Interviewer: How does a nanobody cover the aromatic and aliphatic side chains on a set of helices without stranding the polar and charged groups among them? That is the problem at this site on a WYL domain-containing protein from Enterobacterales.

The target sequence, possibly a single domain of the protein, is: MNVRLNGLISGLVSYRYALDGRPLRRYPMEQQAQIITDWYILNTHGYIAWCTLKERGNITLDGDTTESVIRSQYQKTLQNFPWR

The starting nanobody is: QWQLVESGGGLVQAGGSLRLSCTASGFTFSNAILGWYRQTAGNEREWVALIFSDDLIVYADSVKGRFTISRDNAKNTVYLQMNSLKPEDTAVYYCTADILDEETGTLYRYWGQGTPVTVSS

Modelled complex:
Amino acid sequence: MNVRLNGLISGLVSYRYALDGRPLRRYPMEQQAQIITDWYILNTHGYIAWCTLKERGNITLDGDTTESVIRSQYQKTLQNFPWR
Amino acid sequence: QWQLVESGGGLVQAGGSLRLSCTASGFTFSNAILGWYRQTAGNEREWVALIFSDDLIVYADSVKGRFTISRDNAKNTVYLQMNSLKPEDTAVYYCTADILDEETGTLYRYWGQGTPVTVSS
Repeated sequence: MNVRLNGLISGLVSYRYALDGRPLRRYPMEQQAQIITDWYILNTHGYIAWCTLKERGNITLDGDTTESVIRSQYQKTLQNFPWR
Repeated sequence: QWQLVESGGGLVQAGGSLRLSCTASGFTFSNAILGWYRQTAGNEREWVALIFSDDLIVYADSVKGRFTISRDNAKNTVYLQMNSLKPEDTAVYYCTADILDEETGTLYRYWGQGTPVTVSS
């Protein structure tokens, strides 16, 4: 099953990233919006939705994709990010 | 069928203000992730602001404190209020809407055509 993303694959989703302990501000601008959006999908739509997009190539996180691992990694990356 | 139309761009002096609008037709914003991006000549598009369906808002560091994203779901419109404008804010500004079809797991992103903003010194 293929995910059809109008504009997303060509603009955002093709940027690979690793959650390596850097705070969000230390990532390239192209990756920042992708990281935030991928975290939002995980947090709001759940791990199955996140994994579906990962399998289709829309989420390009390198490394371990175990749910507890990625939740911890996103939390660390975004921990001091001002959501307000 | 989905269409995003930006308006409100133009020429403005440094220190000035401008409000961009983006109106959707053919679908409602209420479940969408809405955003503003900008692109300067010779560079990739960069994100400016996002507003999520639960009204979580995030800004790029370069615009935080100067720009405000908001939306009016009744008008299917997202806004970008730009204050204290700098020449570095000169760009074409694009609005986006990301829509997750939960039935199929498909995430669609729609882009407007862009509205140019020039900030003169």

Designer: Burying nonpolar surface generally helps, while polar groups that lose their water need new partners. Every structure here is predicted, and every verdict on binding is computed from those structures rather than measured. Residues are numbered sequentially along each chain, not by an antibody scheme.

Interviewer: What does D98T, in the binder's CDR3, do?

Designer: The candidate ranks higher than the start and becomes the best design so far. Asp98 only grazes the target's Thr37, and Thr98 has no lasting contact. Further along the loop, though, Leu100 gains contact with target Leu53, and Glu102 with target His45. Removing the carboxylate may let the loop settle better, an indirect benefit.

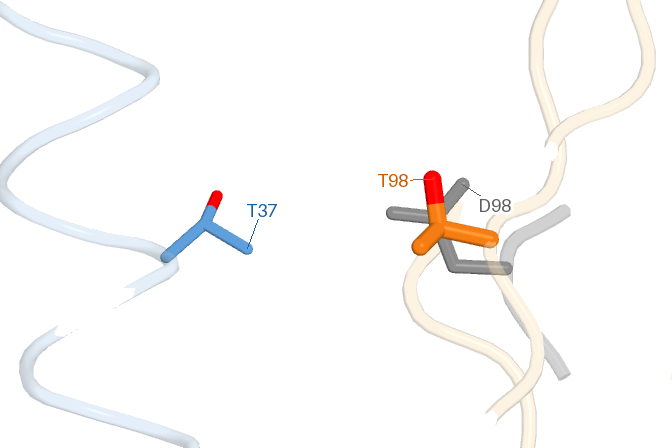
D98T beside target Thr37, with the old side chain in gray, the new one in orange and the target in blue. Dashes in these pictures mark polar contacts in a single prediction; a bond that most other predictions lack is treated as absent in the text.

Interviewer: With Thr98 kept, what about L107N in the same loop?

Designer: It ranks far lower. Leu107 rests against the target's Asn58, whereas with Asn107 the model finds no reliable placement for the binder. The side chains are similar in size, which suggests that leucine's nonpolar character matters.

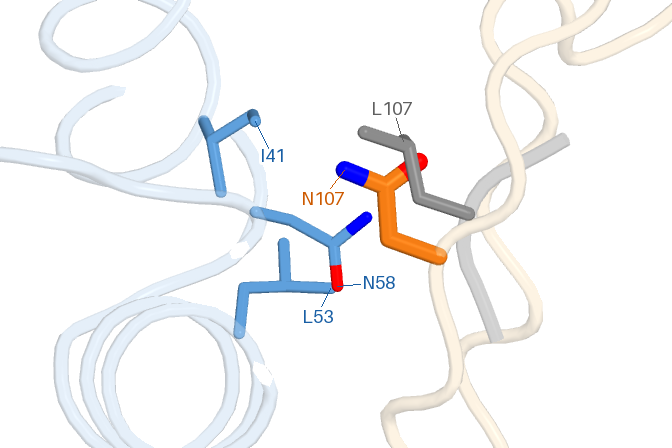
L107N with target Ile41, Leu53 and Asn58.

Interviewer: And R109Q, also in CDR3?

Designer: By the model, this candidate is less likely to bind. Arg109 brushes the target's Gln34, while Gln109 brushes its Arg4, Gly7 and Leu8. The mutation removes a positive charge, but such faint contacts don't explain the drop.

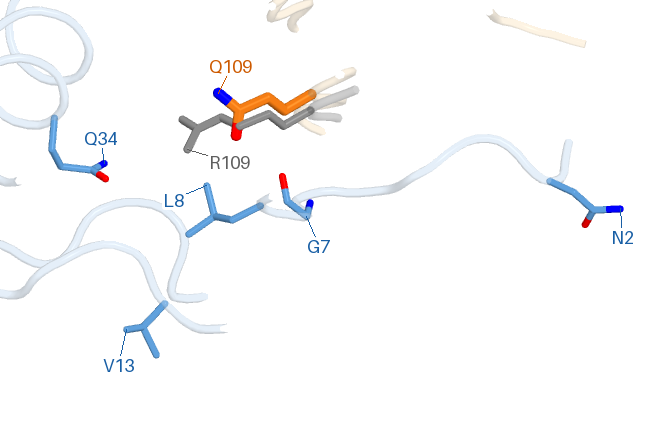
R109Q with target Asn2, Gly7, Leu8, Val13 and Gln34.

Interviewer: How does L56F in CDR2 fare together with I99Y in CDR3?

Designer: The pair ranks lower. Leu56 lies against the target's Trp39, Phe81 and Pro82; Phe56 keeps Trp39 but trades the others for Trp83. Position 99 has no steady contact either way. The binder shifts, and its Tyr110 meets target Asn6. The rigid ring may suit this patch less well than leucine, though either mutation could be responsible.

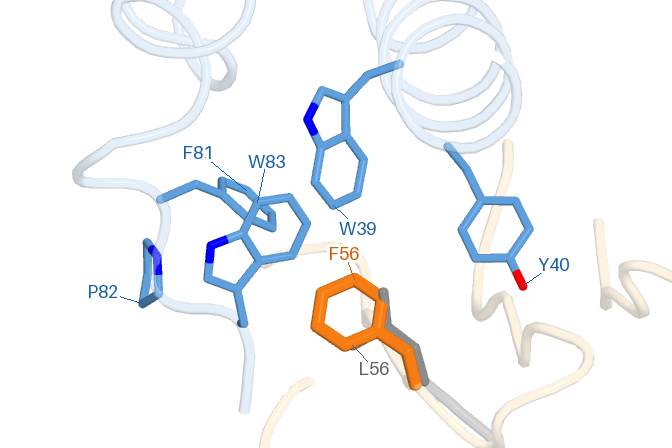
L56F with target Trp39, Tyr40, Phe81, Pro82 and Trp83.

Interviewer: What about V58Y in CDR2, combined with L107N?

Designer: That candidate is far less likely to bind, by the model. In the best design so far, Val58 touches target Phe81 and Leu107 touches target Asn58; the mutant has no dependable predicted arrangement. L107N has that effect alone, so this says little about Tyr58.

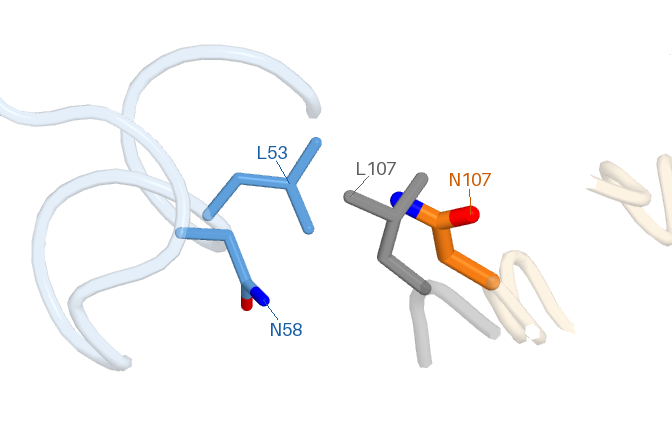
L107N, laid onto the earlier design's pose, with target Leu53 and Asn58.

Interviewer: F52Y adds a hydroxyl to a CDR2 ring. What follows?

Designer: It ranks lower. Phe52 sits against the target's helical Ile36 and Tyr40. Tyr52 keeps them and also reaches target Thr37, forming a hydrogen bond, so the contacts alone don't account for the result. Perhaps that bond fails to repay the cost of stripping water from the hydroxyl.

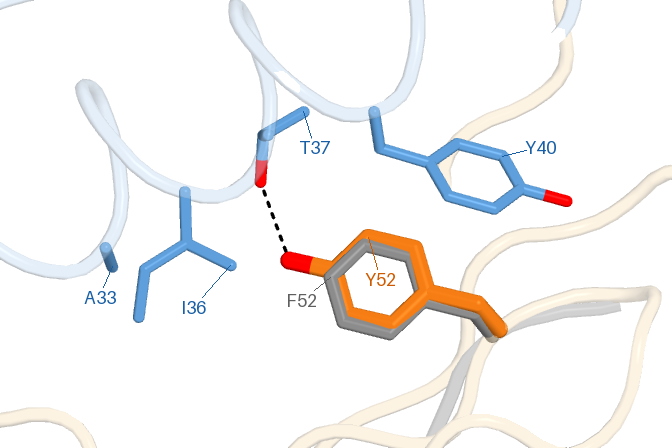
F52Y with target Ala33, Ile36, Thr37 and Tyr40.

Interviewer: And F52W, with T104N in CDR3?

Designer: This one ranks far lower. Beforehand, Phe52 covers target Ile36 and Tyr40, and Thr104 has a backbone hydrogen bond with target Arg56. Afterward, the binder cannot be placed with confidence. Tryptophan may be too bulky for a closely fitted spot, but Asn104 could contribute too.

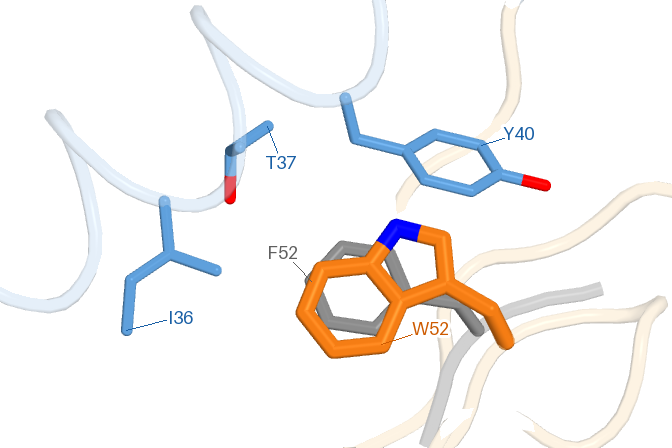
F52W with target Ile36, Thr37 and Tyr40.

Interviewer: What does F52I do alongside E102Q in CDR3?

Designer: The model makes it much less likely to bind. The mutations replace the ring lying on target Ile36 and Tyr40, and neutralize the glutamate that touches and hydrogen-bonds to target His45. No trustworthy complex emerges. A need for phenylalanine's particular shape would fit all the substitutions at 52, though only F52Y isolates that position.

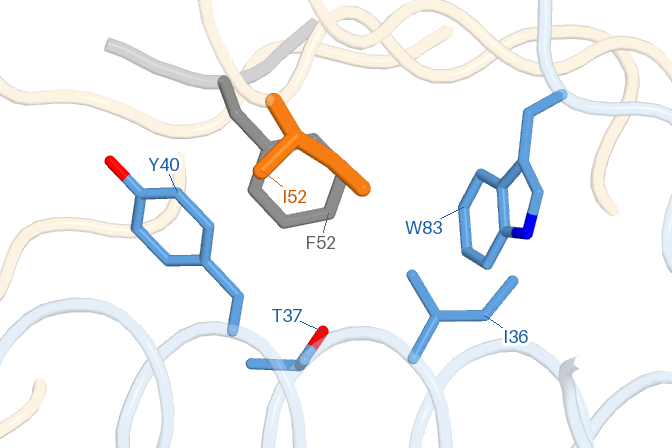
F52I with target Ile36, Thr37, Tyr40 and Trp83.

Interviewer: How about F29V in CDR1 with D54E in CDR2?

Designer: The candidate ranks higher, and both mutations carry forward. Binder position 29 has no steady contact before or after. Asp54 touches and hydrogen-bonds to target Tyr40, which Glu54 lets go. The binder shifts: Phe52 gains contact with target Thr37 and a backbone hydrogen bond with Tyr40, and Leu56 also reaches Tyr40. Meanwhile binder Ser53 loses its hydrogen bond to Tyr40, and framework Trp47 loses packing against target Gln32 and Ile36. More nonpolar cover around Tyr40 may outweigh these losses, but neither mutation can take the credit alone.

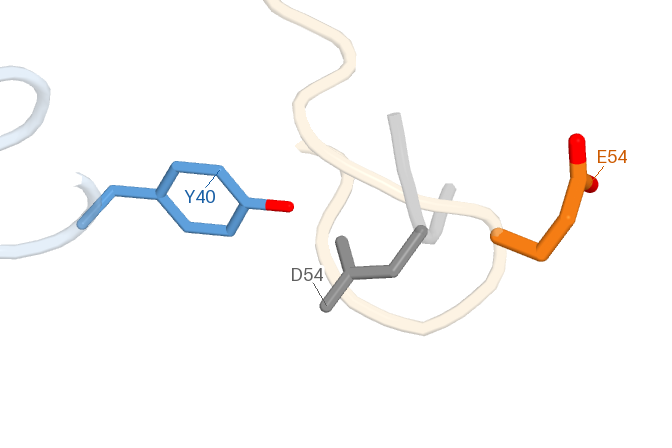
D54E with target Tyr40.

Interviewer: From there, what happens with L100Y and T104E in CDR3?

Designer: This candidate is more likely to bind, by the model, and becomes the best design so far. Leu100 touches the target's His45 and Leu53; Tyr100 keeps those and adds Ala49, plausibly because its ring spans more of the helical surface. Glu104 retains the backbone hydrogen bond with target Arg56. Nearby, binder Thr106 gains a hydrogen bond to target Asn58, and Leu107 meets target Leu53. This comparison doesn't separate the mutations.

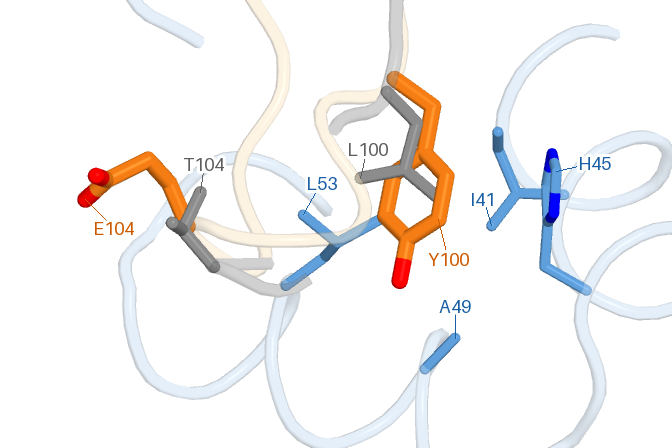
L100Y and T104E with target Ile41, His45, Ala49 and Leu53.

Interviewer: What about Y100T on its own?

Designer: It ranks far lower. Thr100 still touches target His45 but loses Ala49 and Leu53, and binder Thr106 loses its bond to target Asn58. Binder Glu102 gains packing and a hydrogen bond with His45, evidently without making up the difference. Position 100 appears to need a side chain large enough to bridge this surface.

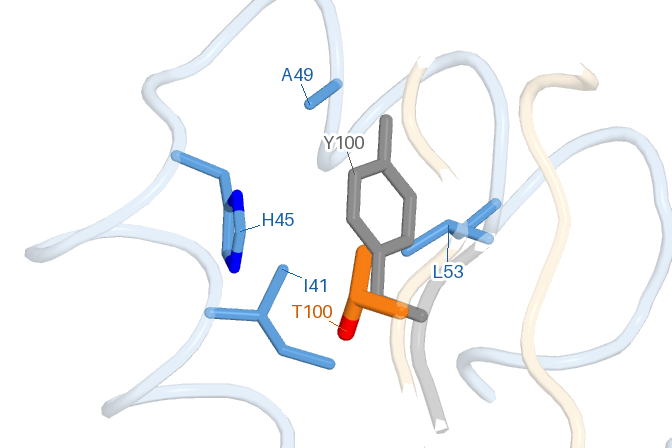
Y100T with target Ile41, His45, Ala49 and Leu53.

Interviewer: And V58I with R109F?

Designer: Together they rank lower. Ile58 touches target Phe81, as valine does. In the best design so far, Arg109 now lies against target Met1 and forms backbone-to-backbone hydrogen bonds with Asn2 and Arg4, in the target's N-terminal strand. Phe109 instead rests on target Gly11, and the binder moves. Losing the strand pairing is a plausible cause, although Ile58 may share the blame.

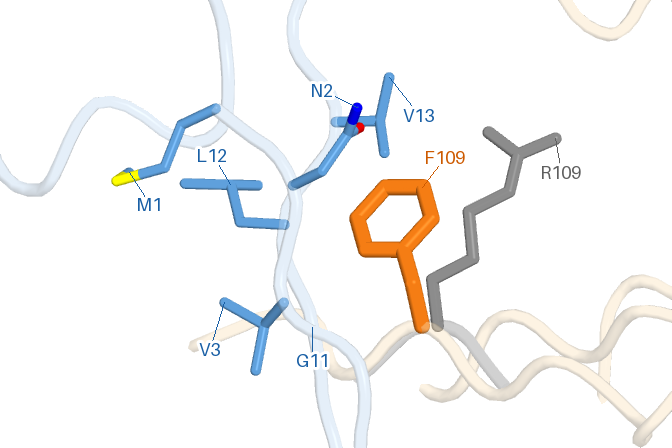
R109F with target Met1, Asn2, Val3, Gly11, Leu12 and Val13.

Interviewer: What does R109G do by itself?

Designer: Binding is less likely, by the model. Gly109 keeps none of arginine's contacts with target Met1, Asn2 and Arg4. Binder Tyr100 picks up target Ile41, while Trp47 loses its hydrogen bond to the backbone of target Met29. Glycine can form backbone bonds too, so the arginine side chain may help hold the main chain in position.

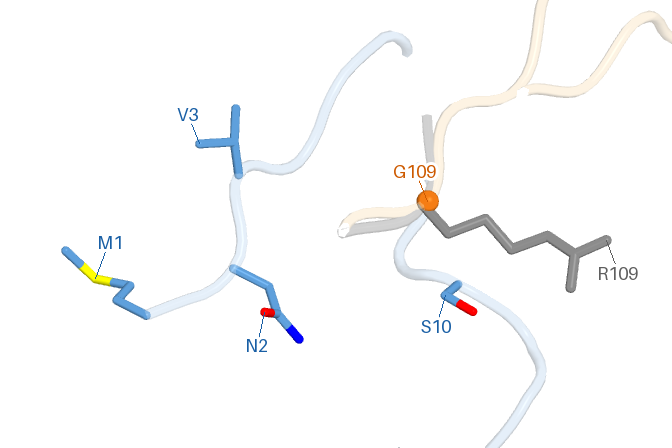
R109G with target Met1, Asn2, Val3 and Ser10.

Interviewer: How does L56D fare with R109K?

Designer: That candidate ranks lower. Leu56 nestles against the target's Trp39, Tyr40, Phe81 and Pro82, while Asp56 has no lasting contact, as might be expected of a charge facing nonpolar surface. Lys109 keeps the positive charge yet loses arginine's hold on the target's N terminus. Binder Phe52 loses target Thr37 and its backbone bond with Tyr40, and Trp47 loses its bond to target Met29. In exchange, Trp47 touches target Ile36 and Val58 touches target Trp83. Either mutation could explain the decline.

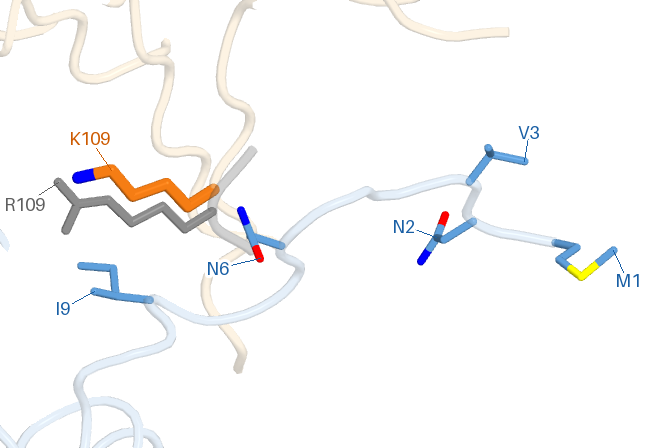
R109K with target Met1, Asn2, Val3, Asn6 and Ile9.

Interviewer: What about L50Y in CDR2 with Y110F in CDR3?

Designer: The pair ranks far lower. Leu50 skims target Ala33, and Tyr50 makes fuller contact with it. Tyr110 lies along target Arg4 and hydrogen-bonds to it, whereas Phe110, lacking the hydroxyl, sits against target Val3 and Leu5. The binder shifts, and Trp47 loses its bond to target Met29. Extra bulk at 50, the lost Arg4 interaction, or both may be responsible.

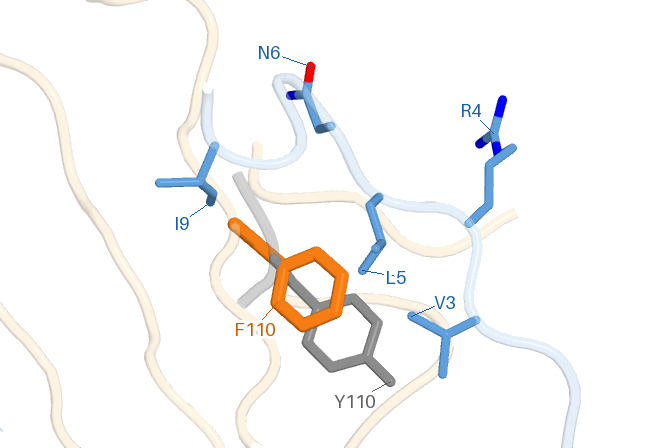
Y110F with target Val3, Arg4, Leu5, Asn6 and Ile9.

Interviewer: And Y100L with G105Y, both in CDR3?

Designer: By the model, it is less likely to bind. Leu100 keeps target His45 and Leu53 but gives up Ala49. Gly105 only grazes target Thr52, Leu53 and Arg56; Tyr105 rests on Ala49 and Thr52 and has a backbone hydrogen bond with Arg56. Binder Glu102 gains a bond to target His45 and Leu107 reaches target Ile41, while Trp47 loses target Ala33. Covering Ala49 from another position may be no substitute for Tyr100, though the two effects can't be separated.

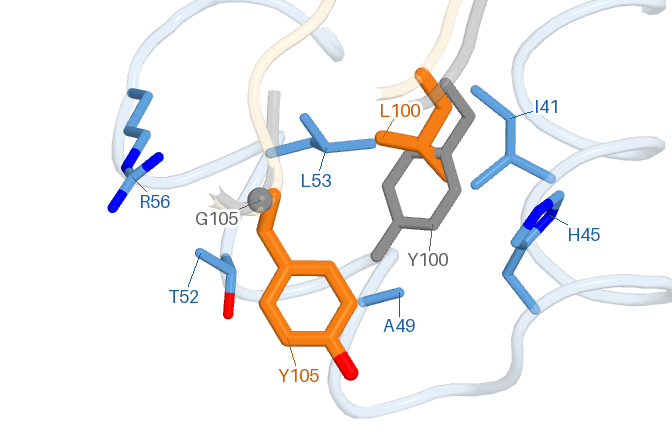
G105Y and Y100L with target Ile41, His45, Ala49, Thr52, Leu53 and Arg56.

Interviewer: Which design is best overall?

Designer: The one carrying F29V, D54E, D98T, L100Y and T104E. It ranks far higher than the start, and its interface is predicted with confidence.

Its sequence is: QWQLVESGGGLVQAGGSLRLSCTASGFTVSNAILGWYRQTAGNEREWVALIFSEDLIVYADSVKGRFTISRDNAKNTVYLQMNSLKPEDTAVYYCTATIYDEEEGTLYRYWGQGTPVTVSS

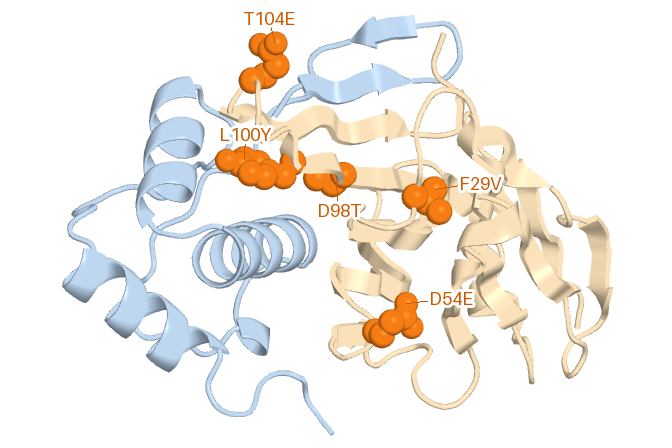
The whole final complex, with the target in pale blue, the binder in pale orange and the side chains that differ from the start as orange spheres.

Interviewer: So what does this target want from a binder?

Designer: The predictions favor closely fitted nonpolar and aromatic side chains over the helices. Binder Phe52 covers target Ile36, Thr37 and Tyr40; Tyr100 spans target His45, Ala49 and Leu53; and Leu107 meets target Leu53 and Asn58. Leu56 appears to suit the aromatic patch around target Trp39 and Phe81, although that evidence comes from paired mutations. In the framework, Trp47 lies against target Met29, Gln32 and Ala33 in the final model, and Asp61 forms a salt bridge with target Arg25, but no candidate varies either.

They also favor pairing with the target's N-terminal segment through the backbones of binder Arg109 and Trp111, with Tyr110 against target Arg4. Away from steady contact, they prefer Thr98, and Val29 together with Glu54. They disfavor small polar replacements at 100 or 107, substitutes for Phe52 or Arg109, and probably a charge at 56. An added hydrogen bond or a bigger side chain does not by itself improve predicted binding.